The target is the ribonuclease VapC from Sphingomonadales.

Target sequence: MADALLDTSVLIAFALGEAHNVDENTLLSGAAVSTVSLAELRSVLLQKNVDAEDIDATIQDFNLEVLPFGAAESQVAGNLIPVARPLGIGLGDCACIATGIVTGLPVWTADRDWVKLDVPTQIHLIR

Starting nanobody sequence: QVQLQESGGGLVQAGGSLRLSCAASGYTGTIRFMGWYRQAPGKEREFVAAIYSSGSTLYADSVKGRFTISRDNAKNTVYLQMNSLKPEDTAVYYCAAKILESGRPYMYWGQGTQVTVSS

The predicted pose of the binder on its target:
């Protein structure tokens, strides 16, 4: 069973060596990711011209539990939009947060605005 | 013990060129990528360039077209050729490597080398 849900921005920070205040392997141990966040990560790295083979290796090295974005998550994500959008928190971000709510997992992000949301799961920052 | 040894930093006039080197040693796993990061005074460390095991290269937008990363596989050494240098490129440049050891990815850092670009 996973211990934490990692947002796209966390995985980007680890993939590109961005500054953070956590131990990467401790956080990755027992971590999960939403299928939406994986799609976003791949899209960002492809846009940066990282070869698909290197993207695949990077994701494999994270060794994450992959959680599907399904009907329950979609309802929760949609309900978050009215309070999330004014904070600049888009639908993809809401999909990650909703997955955390549905699964009961604490959510980790690099986006400071997420801590402003009043949601029934814990939101932690990596920096 | 993994070691990343940088060399090639120094003082250069704007418009000039400099070549940084970084040799990796003491690792037991598979290097996924090696790269360069920089930190200017009062700023956060930022990504500059990386080369993946496949040979794919990645550059920050601020250095595209001016910097070139390359690798000598026989020596496990990466190079950063920095052309058309600007005062805003002044920073400590760090070599870094992402290495898969015992199935886990670790990020390793060199001690850094100062690059100073005068106008």
């Amino acid at each position: 069973m996973a211990d934490a849900l990692l947002d796209t921005s966390v995985l980007i920070a680890f993939a590109l060596g961005e500054a953070h205040n956590v131990d990467e392997n401790t956080l990755l141990s027992g971590a999960a990711v939403s299928t939406v966040s994986l799609a976003e990560l791949r899209s960002v790295l492809l846009q940066k011209n990282v070869d698909a083979e290197d993207i695949d290796a990077t994701i494999q090295d994270f060794n994450l539990e992959v959680l599907p974005f399904g009907a329950a998550e979609s309802q929760v994500a949609g309900n978050l939009i009215p309070v999330a959008r004014p904070l600049g928190i888009g639908l993809g971000d809401c999909a990650c947060i909703a997955t955390g709510i549905v699964t009961g997992l604490p959510v980790w992000t690099a986006d400071r605005d997420w801590v402003k949301l009043d949601v029934p799961t814990q939101i932690h920052l990596i920096r | 013990q993994v070691q990343l040894q940088e060399s090639g930093g120094g003082l250069v006039q704007a418009g000039g060129s400099l070549r940084l080197s970084c040799a990796a040693s003491g690792y037991t796993g598979t290097i996924r990528f090696m790269g360069w990061y920089r930190q200017a005074p009062g700023k956060e460390r930022e990504f500059v360039a990386a080369i993946y095991s496949s040979g794919s290269t990645l550059y920050a937008d601020s250095v595209k077209g001016r910097f070139t990363i390359s690798r000598d596989n026989a020596k496990n050494t990466v190079y950063l050729q920095m052309n058309s240098l600007k005062p805003e490129d002044t920073a400590v440049y760090y070599c870094a490597a992402k290495i898969l050891e015992s199935g886990r990815p670790y990020m390793y850092w060199g001690q850094g080398t100062q690059v100073t670009v005068s106008s």

All structures and binding outcomes here were computed, not measured.

## Step 1: F33->L

The F33->L variant, in CDR1, was predicted to bind less strongly than the starting design, which remained the running best. Both side chains only grazed target A15, so the contacts did not explain the loss.

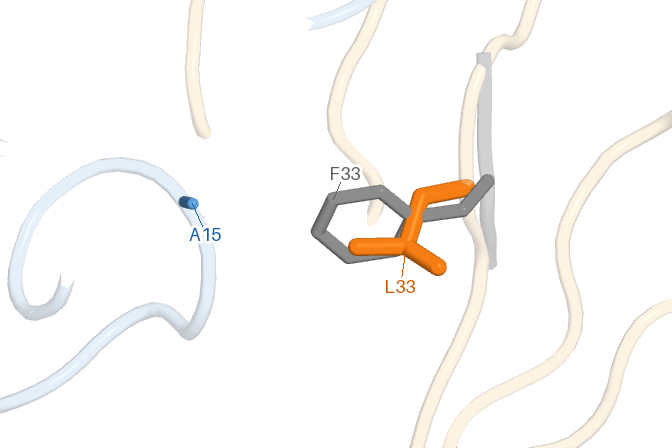
F33->L beside target A15, with the old side chain gray, the new one orange and target residues blue. Only one of the repeated predictions is pictured each time, with dashes for its possible hydrogen bonds; some don't hold up in repeat predictions, and the text doesn't count them.

## Step 2: R104->V

When R104->V was introduced in CDR3, the modelled complex was weaker. Arginine had brushed target N25 and S29. Valine settled against N25, but binder L100 lost its packing on target D61, which may have outweighed the gain. The edit was dropped.

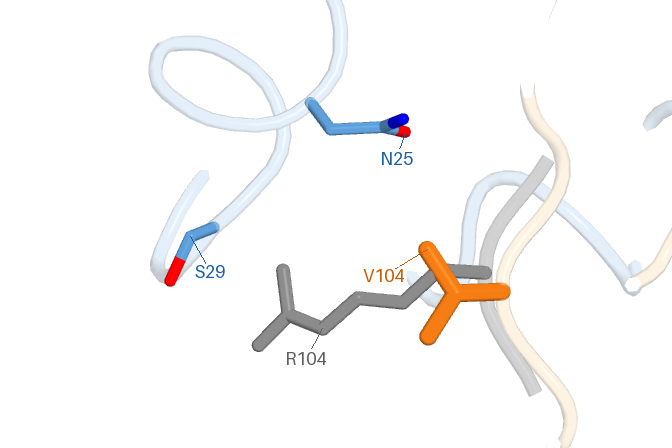
R104->V with target N25 and S29.

## Step 3: P105->L

The P105->L variant, also in CDR3, was computed to associate about as readily as the running best and was not kept. Leucine preserved the backbone hydrogen bond to target N25 and extended the packing from target D61 to F62. CDR2 gained contacts too, without evident benefit.

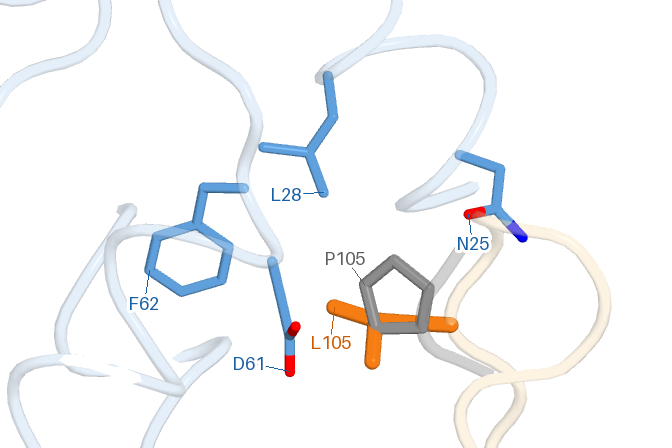
P105->L with target N25, L28, D61 and F62.

## Step 4: S102->R

With S102->R, predicted association was on par with the running best, and serine stayed. Neither residue made lasting contact with the target from this CDR3 position, so the new charge presumably had no partner.

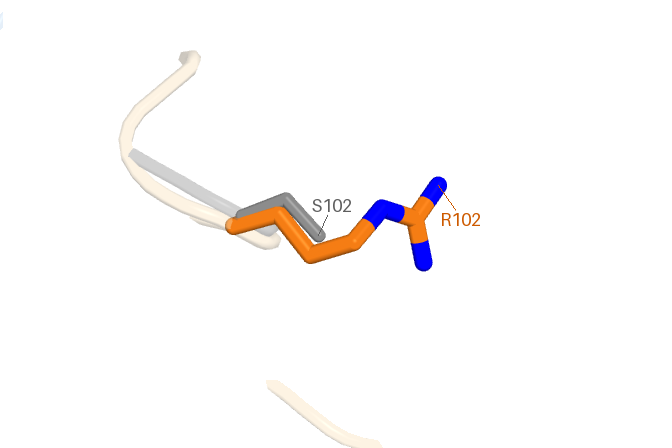
S102->R, with no target residue near enough to draw.

## Step 5: R32->L

The binder bearing R32->L in CDR1 fell far below the running best in predicted binding and was discarded. Arginine had formed a salt bridge with D61 on a target helix. Leucine cannot pair with a carboxylate, and the variant could not be placed reliably.

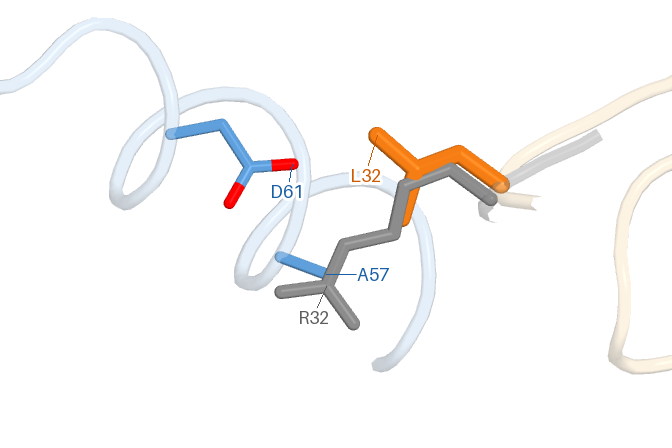
R32->L with target A57 and D61.

## Step 6: R32->N

Introducing R32->N was expected to weaken binding greatly, so arginine stayed. Again no trustworthy binding mode emerged. Asparagine is polar but short and neutral, suggesting that target D61 called for arginine's charge and reach.

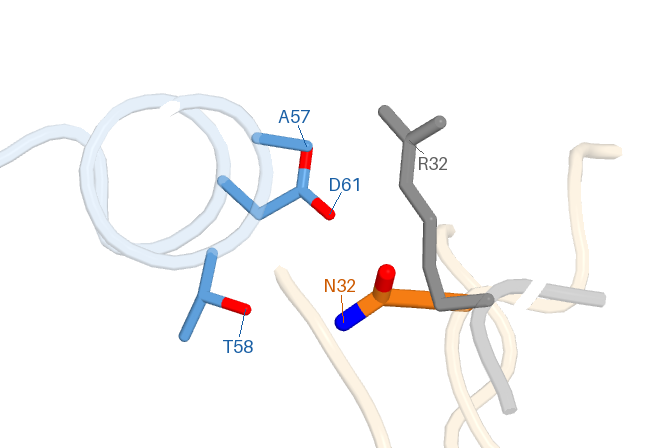
R32->N with target A57, T58 and D61.

## Step 7: S54->K

The S54->K variant, in CDR2, was predicted to bind less strongly than the running best and was set aside. Serine's side chain had hydrogen-bonded to target D54. Lysine lay against that aspartate and bonded to it through the backbone, without forming a salt bridge. Despite gains elsewhere, binder Y52 lost its packing on target V50, so the longer side chain may have disturbed the loop's fit.

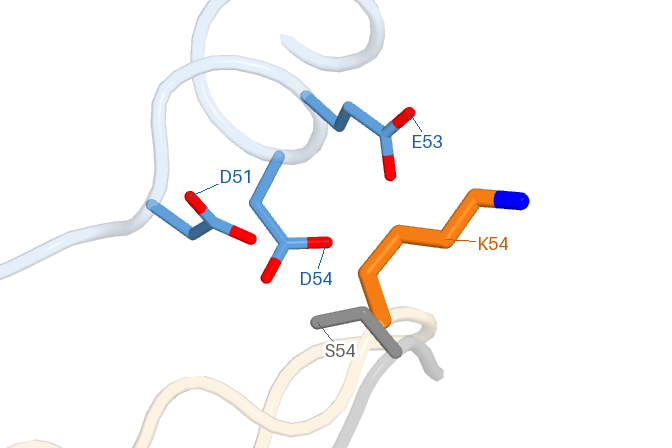
S54->K with target D51, E53 and D54.

## Step 8: L58->I

When L58->I was introduced in CDR2, the modelled complex was tighter, and this became the running best. Leucine had rested on target K48 and V50. Isoleucine retained only K48, while binder S54 gained a backbone hydrogen bond to target D54. Branching nearer the backbone perhaps let the loop sit better.

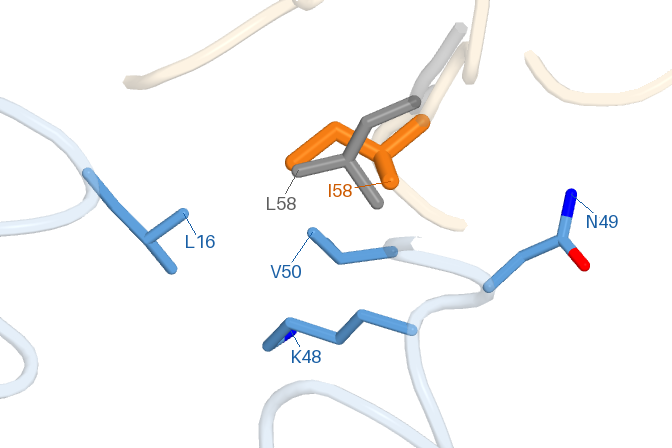
L58->I with target L16, K48, N49 and V50.

## Step 9: S56->R

The S56->R variant, in CDR2, was computed to associate far less readily and was dropped. In the running best, serine hydrogen-bonded to target D54 and to both the backbone and side chain of target D51. With arginine the docking became uncertain, probably because its bulk did not fit, however suitable its charge.

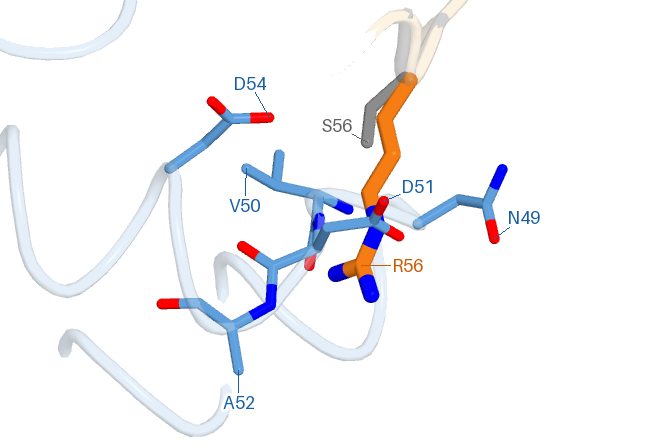
S56->R laid onto the earlier design's pose, with target V50, D51 and D54.

## Step 10: S54->N

With S54->N, predicted association was strongly disfavored relative to the running best, and serine stayed. It had hydrogen-bonded to target D51 and D54 and leaned on E53. Asparagine can also donate hydrogen bonds, yet it gave no dependable complex, hinting that size mattered more than polarity.

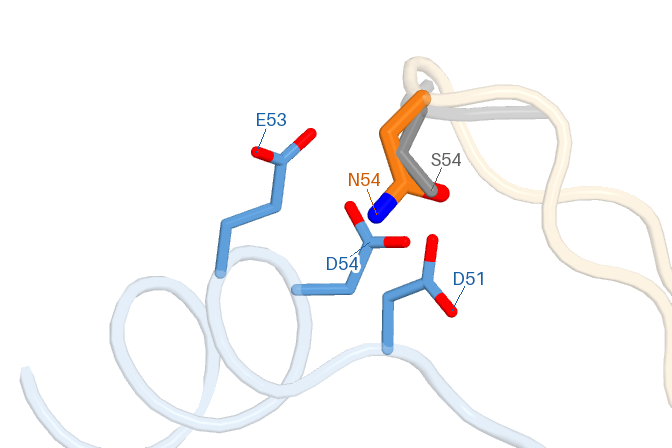
S54->N laid onto the earlier design's pose, with target D51, E53 and D54.

## Step 11: S53->G

The binder bearing S53->G in CDR2 performed much like the running best in the predictions and was not adopted. Serine's hydrogen bond to target D54 gave way to a glancing contact, while binder S54 gained packing on target D51. The hydroxyl at binder position 53 appeared dispensable.

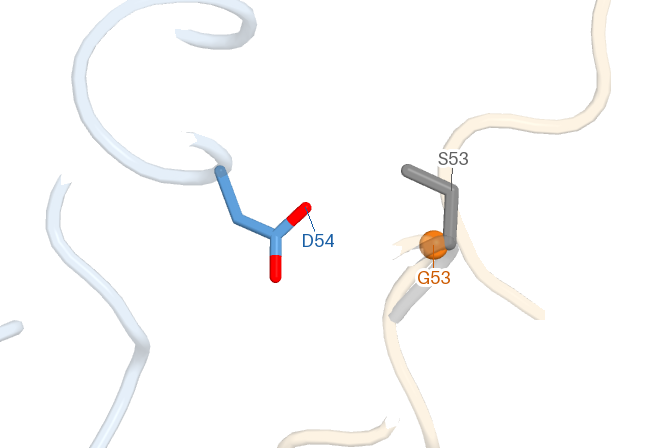
S53->G with target D54.

## Step 12: Y52->H + I58->L + G103->K

Introducing Y52->H + I58->L + G103->K was expected to weaken binding greatly, and none was kept. In CDR2, Y52 had covered target V50 and D54, and I58 had met target K48. In CDR3, G103 had skimmed target D61. The variant found no convincing orientation. Leucine at 58 had been compatible with binding in the starting model, so that reversal alone seemed an unlikely cause, but the effects could not be separated.

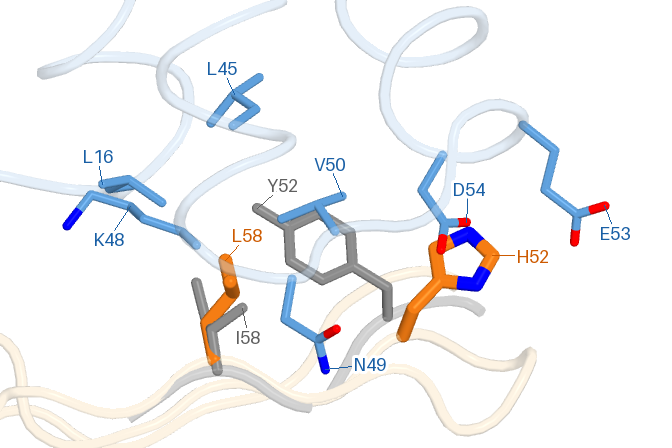
Y52->H + I58->L laid onto the earlier design's pose, with target L16, K48, V50 and D54.

## Step 13: Y52->F

The Y52->F variant was predicted to bind more strongly and became the running best, with I58 retained. The ring still lay against target V50 and D54. Binder I58 gained packing on target L16 and binder S54 on target D51, though binder L100 loosened from target D61. Removing the hydroxyl may have let CDR2 settle closer to this partly hydrophobic surface.

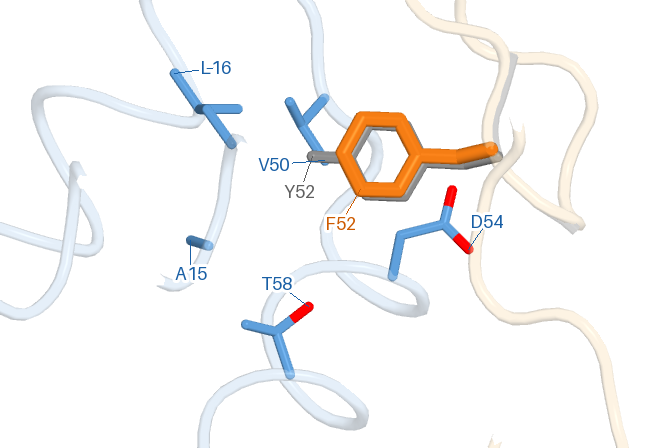
Y52->F with target A15, L16, V50, D54 and T58.

## Step 14: S56->H + L100->H + M107->Q

When S56->H + L100->H + M107->Q was introduced, the modelled complex was far weaker, and the set was discarded. Serine had nestled against target V50 and bonded to the backbone of target D51, whereas L100 and M107 in CDR3 only brushed target D61 and G17, respectively. The variant's placement was unreliable. Crowding at 56 was a plausible cause, though it was not isolated.

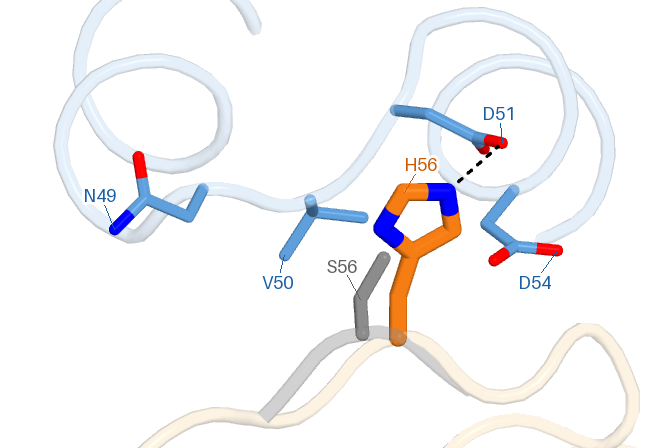
S56->H with target N49, V50, D51 and D54.

## Step 15: S54->D

The S54->D variant was computed to associate far less readily than the running best and was dropped. Serine had packed against target D51 and hydrogen-bonded to target D54, but aspartate yielded no well-defined complex. Besides being larger, it would bring negative charge to an acidic patch, probably causing repulsion.

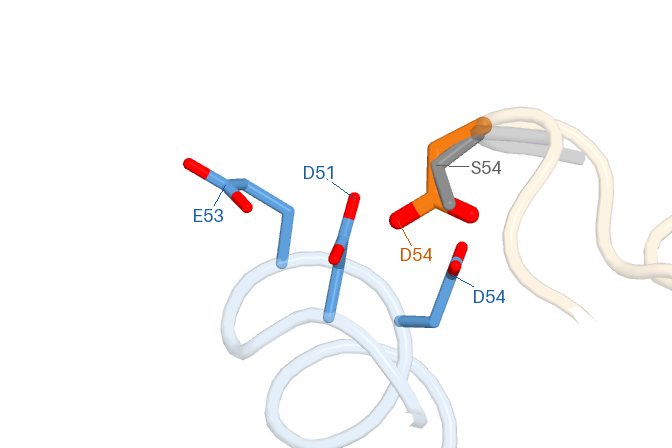
S54->D laid onto the earlier design's pose, with target D51, E53 and D54.

## Step 16: L100->Q

With L100->Q in CDR3, predicted association was on par with the running best, so leucine stayed. Either residue only grazed target D61. Binder F33 gained packing on target L16 and binder R104 a hydrogen bond to the backbone of target D61, with no clear net effect.

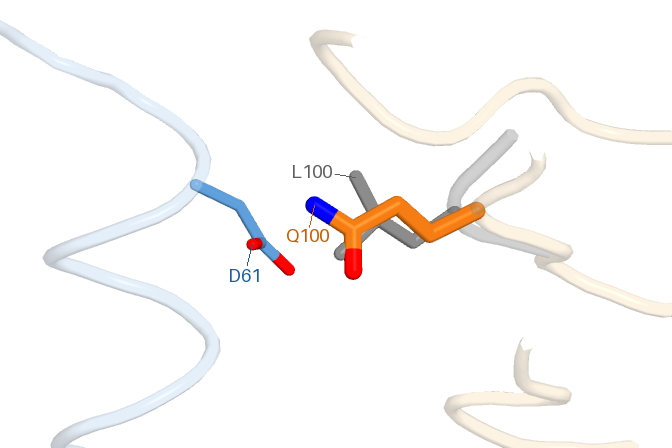
L100->Q with target D61.

## Step 17: S56->L

The binder bearing S56->L greatly underperformed the running best in the predictions and was not kept. Serine's contacts with target V50 and the D51 backbone gave way to an uncertain arrangement. Like arginine and histidine, leucine is larger and lacks the hydroxyl, suggesting that this target loop needed a small hydrogen-bonding partner.

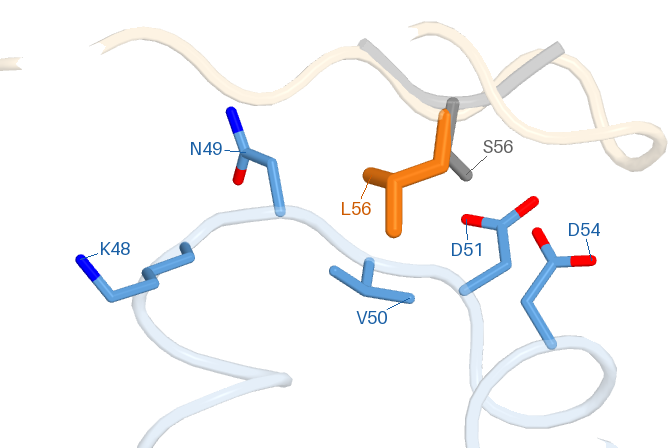
S56->L laid onto the earlier design's pose, with target V50, D51 and D54.

## Step 18: F33->L + S54->G + P105->L

Introducing F33->L + S54->G + P105->L was expected to improve binding, and all three were carried forward. L33 touched target A15 more lightly than phenylalanine had. G54 gave up serine's side-chain bond to target D54 and its packing on D51, but kept the backbone bond to D54. L105 added target F62 to proline's contacts with N25 and D61. Meanwhile, binder S56 gained hydrogen bonds to target D54, and binder R32 packed against target D61.

On the starting design, F33->L alone had lowered predicted binding and P105->L had been neutral. Glycine may have eased the fit of CDR2, but it was never tested alone, so no single edit could be credited.

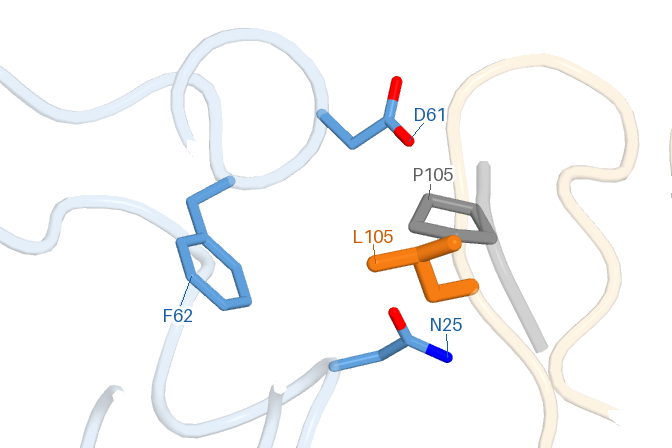
P105->L with target N25, D61 and F62.

## The overall best design

The best design carried F33->L + Y52->F + S54->G + L58->I + P105->L. It was predicted to bind far better than the start, through a confidently modelled interface.

Final sequence: QVQLQESGGGLVQAGGSLRLSCAASGYTGTIRLMGWYRQAPGKEREFVAAIFSGGSTIYADSVKGRFTISRDNAKNTVYLQMNSLKPEDTAVYYCAAKILESGRLYMYWGQGTQVTVSS

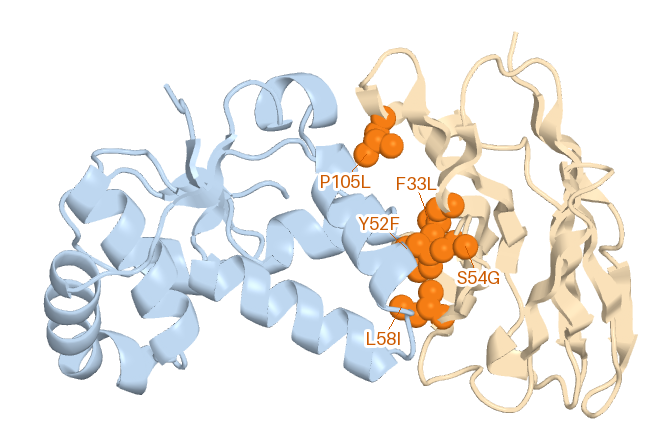
The whole final complex, with the target pale blue, the binder pale orange and side chains that differ from the start as orange spheres.

## What the predictions favored

Against the target's acidic D51 to D54 stretch, the predictions favored small CDR2 residues: serine at 56 for hydrogen bonding, and serine or, in the final combination, glycine at 54. Beside them they favored hydrophobic side chains, with binder F52 on target V50 and D54, and binder I58 on target L16 and K48.

Target D61 was best served by a salt bridge from binder R32. Binder position 105 bonded through its backbone to target N25 as either proline or leucine, and positions 53, 100 and 102 tolerated the single edits tried. Framework Y37 bonded to the backbone of target L16, while binder K98 bonded to the backbone of target F14 and paired with E24, though neither was varied.

The predictions argued against replacing binder R32 with a shorter neutral residue, against valine at 104, and against leucine at 33 on its own. Most consistently, they disfavored side chains larger than serine at binder positions 54 and 56, even positive ones facing the target's acids.